Engineer: How does a small helical binder grip a site that mixes exposed hydrophobic side chains with charges and backbone groups that need polar partners? The target is a PD(D/E)XK endonuclease domain-containing protein from Halobacteria.

Its sequence: METHRKGELTEAVAIAELKRRGVPVVVPFGDSERYDLVAEASGSFYRLQVKTGLFDGETVEFRGYSVHTNSRGNVHDQYEEDVDYFLVYCHDLEAMYLVDEDDVASNMRLRVAEPDVEQPSINWAEDYEFDEQWPRPGAPARN

The starting 63-residue minibinder: PMSPEEALELILRQLRQLLARYEAEGDEEGAEEARQDIASVLRMPEEKQGVQAFREFASKLIR

Predicted structure:
């Protein structure tokens, strides 16, 4: 599957999953914004960038930057202040994750399977599950 | 996070863009609906406009 078609499918599935959960979602027209959509929870509005999470049998991986081409080659652009969260959907696992943009510098791996050897720092996929991370109605403000 | 004021601006911008598209296509039924939606947003209580407009019109602004 070509990369842009897979990304279009991922965005459609992610939007459907948000709507199934009753999450209000708006997709800006055109390409003037660096985020894909805005989602609302309890009166707060979050700018989300949808990413395809690729499962390799052990981890779900996505990139925390965009690529564009200029006259000298490909350029990697970070999302930084334009995005609050990455909304990561993994087709193989049919799973959706919410990842703070500040937690991602380049590529990020969300580990599903136990590693064969002990590793000093692991981003466990279960710690980023959308349903656990998304603000619930009636929850107290954290700040 | 986006402020309620920014969310309101987004909703109104999207509805006005939708209106312009219907007008360019000659879709008068769609254009009239968009005009009524814009008027409805502007009649909402000021302190709730962003959240109320976002929740009410989100489904119309998904592409």
């Amino acid at each position: 599957m070509e990369t842009h078609r897979k990304g279009e499918l991922t965005e459609a599935v992610a939007i459907a999953e948000l709507k199934r959960r009753g999450v209000p979602v708006v997709v800006p027209f055109g390409d003037s914004e660096r985020y894909d959509l805005v989602a609302e929870a309890s009166g707060s509005f979050y700018r989300l960038q949808v990413k395809t999470g690729l499962f390799d049998g052990e981890t779900v991986e996505f990139r925390g930057y965009s690529v564009h081409t200029n006259s000298r080659g490909n350029v990697h652009d970070q999302y930084e202040e334009d995005v609050d969260y990455f909304l990561v959907y993994c087709h193989d696992l049919e799973a959706m994750y919410l990842v703070d943009e500040d937690d991602v510098a380049s590529n990020m791996r969300l580990r599903v399977a136990e590693p064969d050897v002990e590793q000093p720092s692991i981003n466990w996929a279960e710690d980023y599950e959308f349903d656990e991370q998304w603000p619930r109605p009636g929850a107290p403000a954290r700040n | 996070p986006m402020s309620p004021e920014e969310a309101l601006e987004l909703i109104l911008r999207q509805l006005r863009q939708l209106l312009a598209r219907y007008e360019a296509e000659g879709d008068e039924e769609g254009a009239e609906e968009a005009r009524q939606d814009i008027a409805s947003v502007l009649r909402m209580p000021e302190e709730k406009q962003g959240v109320q407009a976002f929740r009410e019109f989100a489904s119309k602004l998904i592409r």

Analyst: It has to cover nonpolar surface without stranding polar groups. All the structures and binding effects discussed here are predictions, not measurements.

Engineer: What happens to binding with L18F/I62E?

Analyst: It is predicted to improve, making this the current lead. On helix 1, Phe18 packs against the target's Phe29, which leucine only grazed. Near the binder's C-terminus, Glu62 gives up isoleucine's packing and just brushes target Lys19. The aromatic pairing may help, but neither change is isolated.

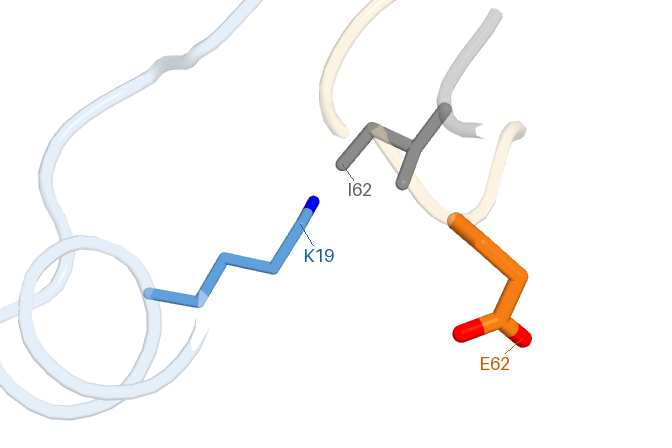
I62E near target Lys19, with the old binder laid onto the new pose, the old side chain gray, the new orange and the target blue. Dashes in these pictures mark polar contacts in a single prediction; the discussion ignores those that don't recur across predictions.

Engineer: Does adding G50A improve affinity?

Analyst: Yes, predicted affinity improves, and the change stays. Glycine in helix 3 hardly reaches target Phe45, whereas alanine rests against it. The methyl probably fills a small gap and may steady the helix.

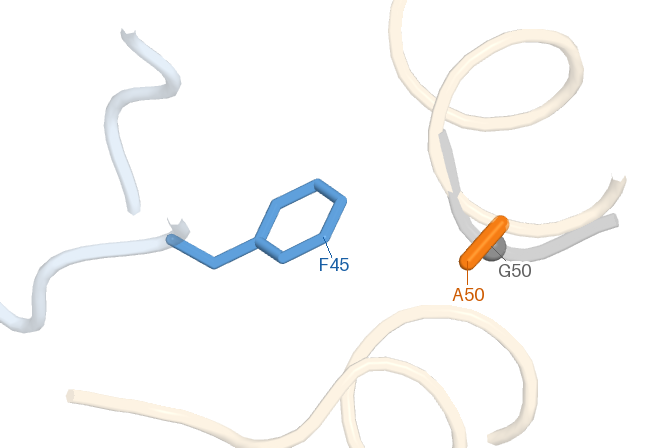
G50A beside target Phe45.

Engineer: Does M2I/Q49R/A58G make a better or worse binder?

Analyst: A far worse one, as modelled. Ile2 keeps methionine's contacts, and position 49 stays off the interface. Gly58 loses alanine's packing on target Pro24 and Val25 and may loosen helix 3, making it a suspect, though the other changes could contribute.

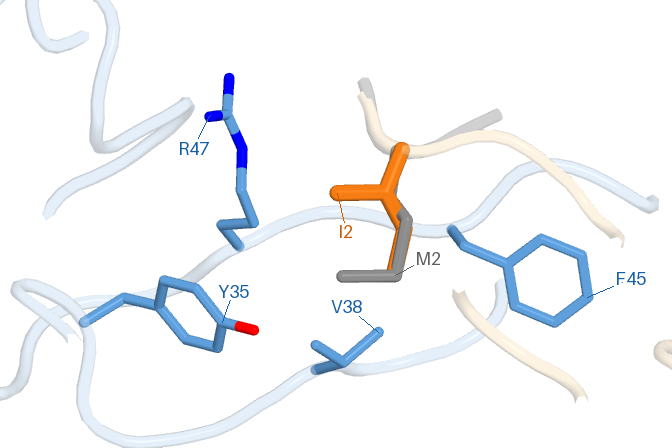
M2I among target Tyr35, Val38, Phe45 and Arg47.

Engineer: What happens if the current lead takes L10F/E62I?

Analyst: Predicted binding is roughly unchanged, so neither is kept. Leu10 in helix 1 touches target Pro28 and Val38; phenylalanine adds Val26 and Tyr35. However, binder Gln14 loses its hydrogen bond to the target's Val27 backbone and its packing on Phe29, perhaps cancelling the gain. Ile62 finds no lasting contact.

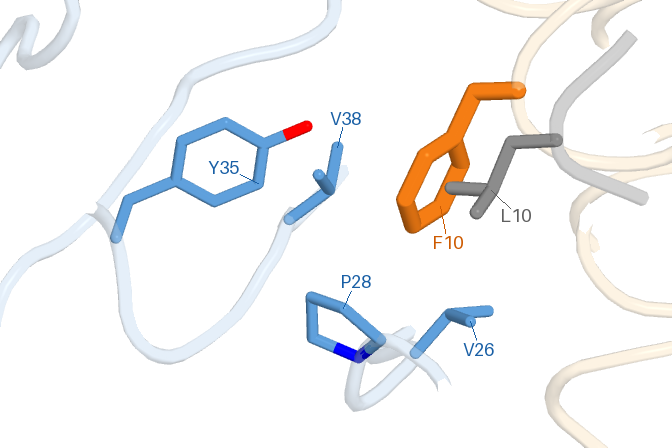
L10F among target Val26, Pro28, Tyr35 and Val38.

Engineer: Does A50L/L61F raise affinity?

Analyst: No, computed affinity drops sharply. Leu50 still meets target Phe45, while Phe61 loses leucine's faint touch on target Lys19. Leucine may be too bulky where alanine fits, although the pair leaves the cause uncertain.

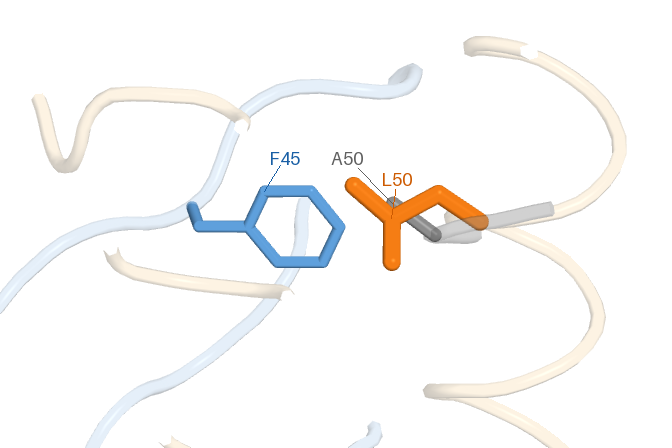
A50L beside target Phe45.

Engineer: Is the binder better or worse with M2L/F18L/F54Y?

Analyst: Worse, by prediction. Leu2 stops packing against target Phe45, and Leu18 lets go of target Phe29. In helix 3, Tyr54 loses phenylalanine's contacts with target Pro24, Val25 and Ala39. Packing thins at every changed position, so none takes sole blame.

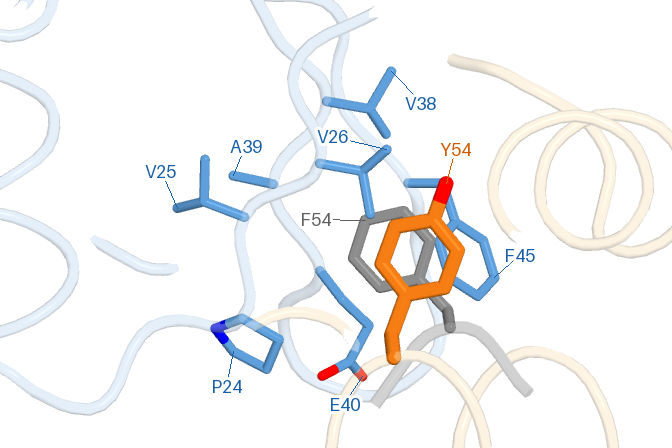
F54Y among target residues including Pro24, Val26, Val38 and Phe45.

Engineer: What does I11V do to binding?

Analyst: Little is expected to change, and the current lead stands. The shorter side chain in helix 1 no longer reaches target Val26, but binder Leu10 picks up that contact, possibly compensating.

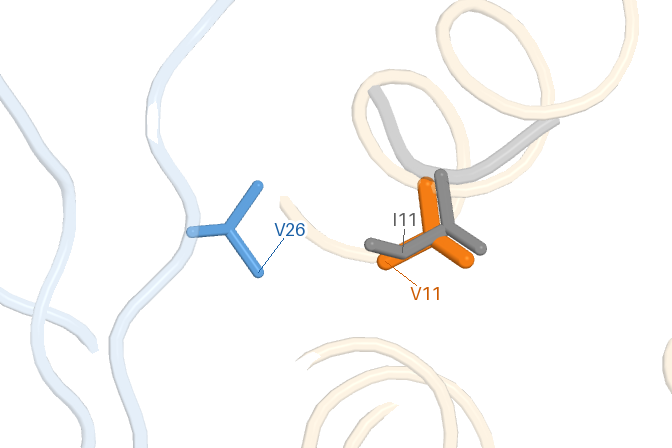
I11V near target Val26.

Engineer: Does M2G improve affinity?

Analyst: No, predicted affinity falls steeply. Met2, in the binder's opening loop, lies against target Val38, Phe45 and Arg47. Glycine keeps the backbone hydrogen bond with Phe45 but none of that packing, suggesting the side chain supplies much of the grip.

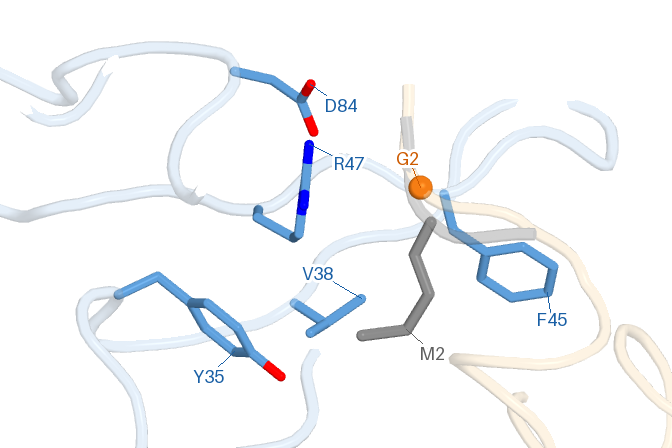
M2G near target Tyr35, Val38, Phe45, Arg47 and Asp84.

Engineer: Is F54A a better or worse binder?

Analyst: Far worse in the predictions. Phe54 spans the target's Pro24 to Val26, Val38 to Glu40, and Phe45. With alanine, no reliable bound arrangement emerges, which suggests the ring is a central anchor.

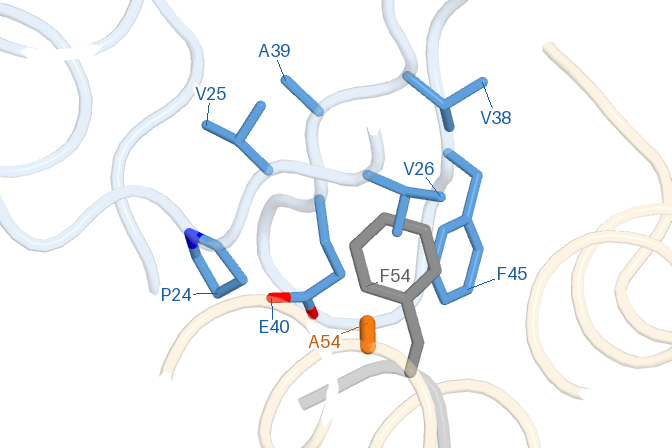
F54A with target residues including Pro24, Val26, Val38 and Phe45.

Engineer: What happens if we go with A58F?

Analyst: Modelled binding gets much weaker. Alanine sits against target Pro24 and Val25, while phenylalanine keeps only Pro24. Helix 3 probably lies too close to this target loop to admit a ring.

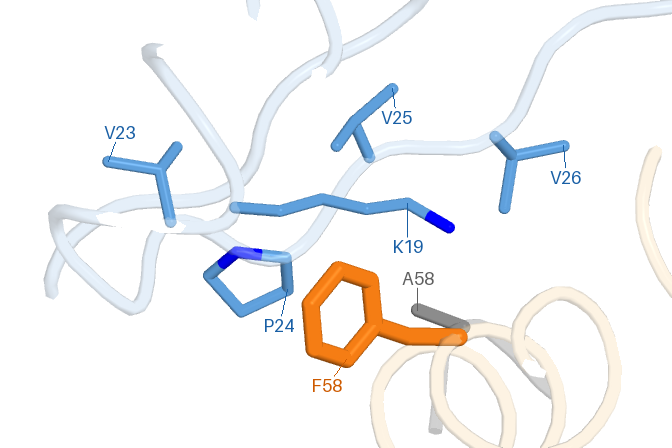
A58F near target Lys19 and Val23 through Val26.

Engineer: Would L10Y increase affinity?

Analyst: No, a large drop is predicted. Like phenylalanine, tyrosine adds target Val26 and Tyr35 while weakening binder Gln14's contacts, so the contacts don't explain why it fares worse. Burying an unpaired hydroxyl is one possibility, although the phenylalanine variant also carried E62I.

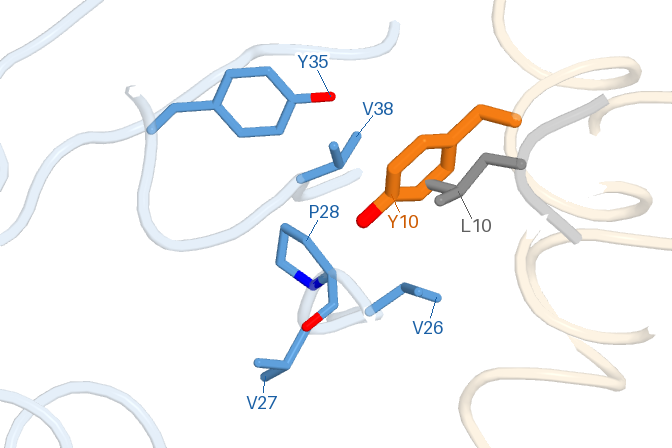
L10Y among target Val26, Val27, Pro28, Tyr35 and Val38.

Engineer: Does M2W leave the binder better or worse?

Analyst: Much worse, as computed. Tryptophan retains methionine's contacts and adds target Tyr35. The salt bridge from binder Glu6 to target Arg47 disappears, but it also does with the neutral I11V. Contacts give no clear cause; a rigid ring may fit less comfortably than flexible methionine.

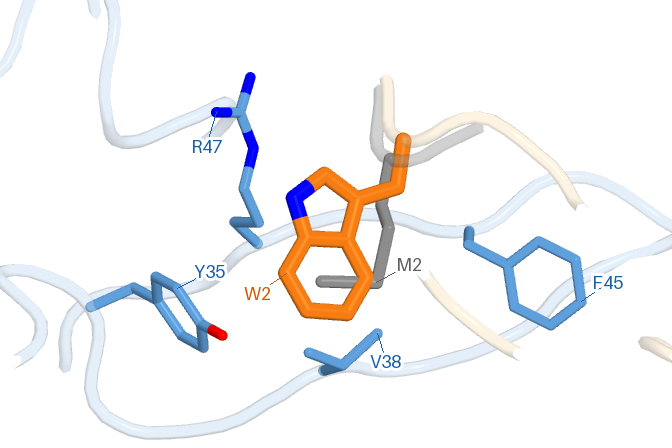
M2W among target Tyr35, Val38, Phe45 and Arg47.

Engineer: How does binding respond to A7M/F18W?

Analyst: It is predicted to weaken greatly. Met7 touches target Phe45 as alanine did, Trp18 only skims target Phe29, and binder Leu10 loses target Val38. Extra bulk from either change may unseat helix 1.

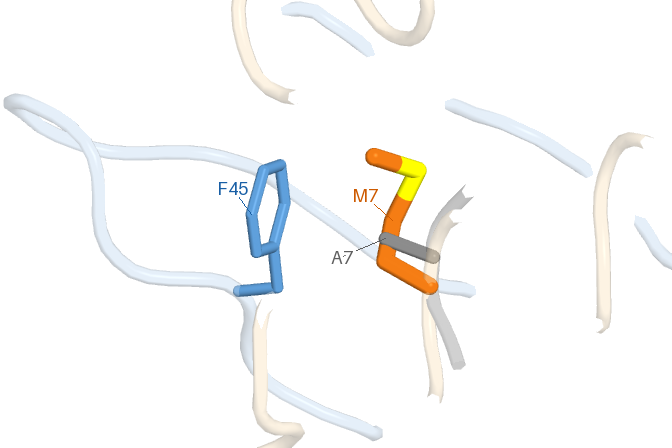
A7M beside target Phe45.

Engineer: Does L61Q improve affinity?

Analyst: No, computed affinity is steady, so leucine stays. Where leucine brushed target Lys19, glutamine packs against target Val27 and hydrogen-bonds to its backbone. Binder Gln14 loses its own bond to Val27, so this looks like an even exchange.

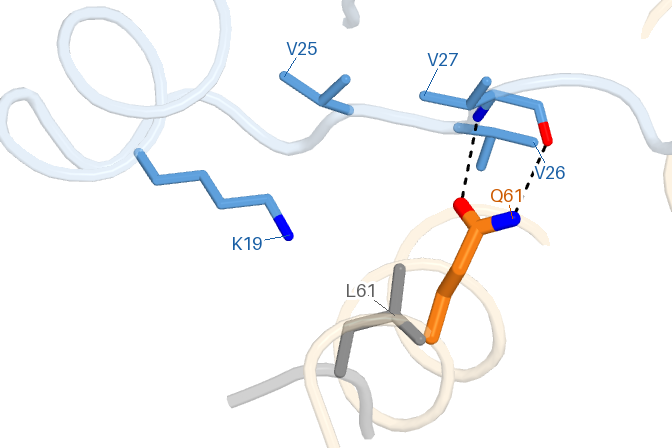
L61Q near target Lys19, Val25, Val26 and Val27.

Engineer: Does P1S/Q17F/F18L give a better or worse binder?

Analyst: A better one, by prediction, and it becomes the current lead. Ser1 keeps proline's contact with target Tyr46 and adds hydrogen bonds to target Asp84, through its own backbone, and Asn143. Positions 17 and 18 still touch target Phe29, now joined by binder Phe57. Either the new polar bonds or a more hydrophobic surround for Phe29 could be responsible.

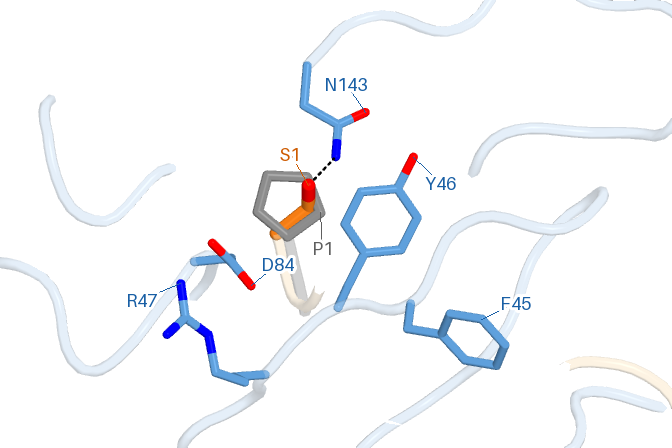
P1S near target Phe45, Tyr46, Arg47, Asp84 and Asn143.

Engineer: What happens to binding with F57Y?

Analyst: It is expected to improve, and the change is kept. This helix 3 ring stays on target Val26 but leaves Phe29, while binder Leu10 gains contact with Val26. The hydroxyl shows no hydrogen bond to the target, so the reason is unclear.

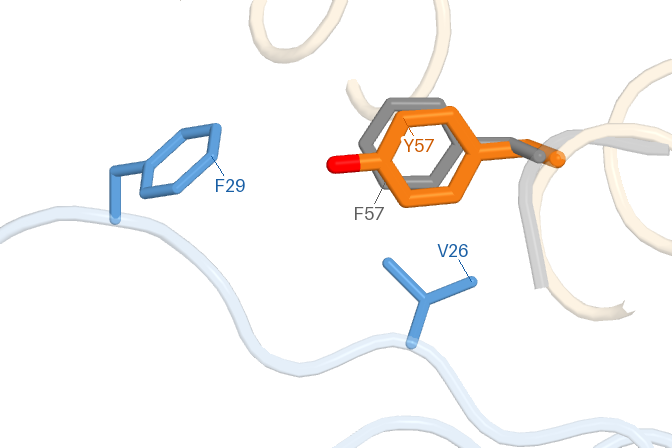
F57Y near target Val26 and Phe29.

Engineer: Which design is best overall?

Analyst: That variant, predicted to bind far better than the start, with a confidently modelled interface. It carries P1S/Q17F/G50A/F57Y/I62E, with position 18 back to leucine.

Its sequence: SMSPEEALELILRQLRFLLARYEAEGDEEGAEEARQDIASVLRMPEEKQAVQAFREYASKLER

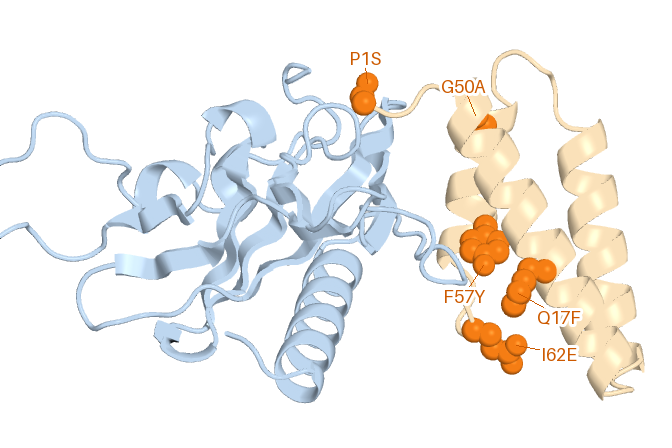
The final complex, with the target pale blue, the binder pale orange and side chains that differ from the start as orange spheres.

Engineer: What does this target want from a binder?

Analyst: The predictions favor closely fitted hydrophobic cover over the target's Val26, Pro28, Phe29, Val38 and Phe45. On the binder, that means phenylalanine at 54, flexible methionine at 2 and leucine at 10. Alanine suits the close approaches at 50 and 58, and probably 7. Tyrosine is preferred to phenylalanine at 57, while Phe17 and Leu18 together cover target Phe29.

Around that core, the favored design hydrogen-bonds through Ser1, the Met2 backbone and Gln14. Its Glu6, Arg13 and Arg55 form salt bridges with target Arg47, Glu33 and Glu40, respectively. The predictions argue against stripping the side chains at 2 or 54, tryptophan at 2, tyrosine at 10, and bulk at 58 or, less certainly, at 7 and 50.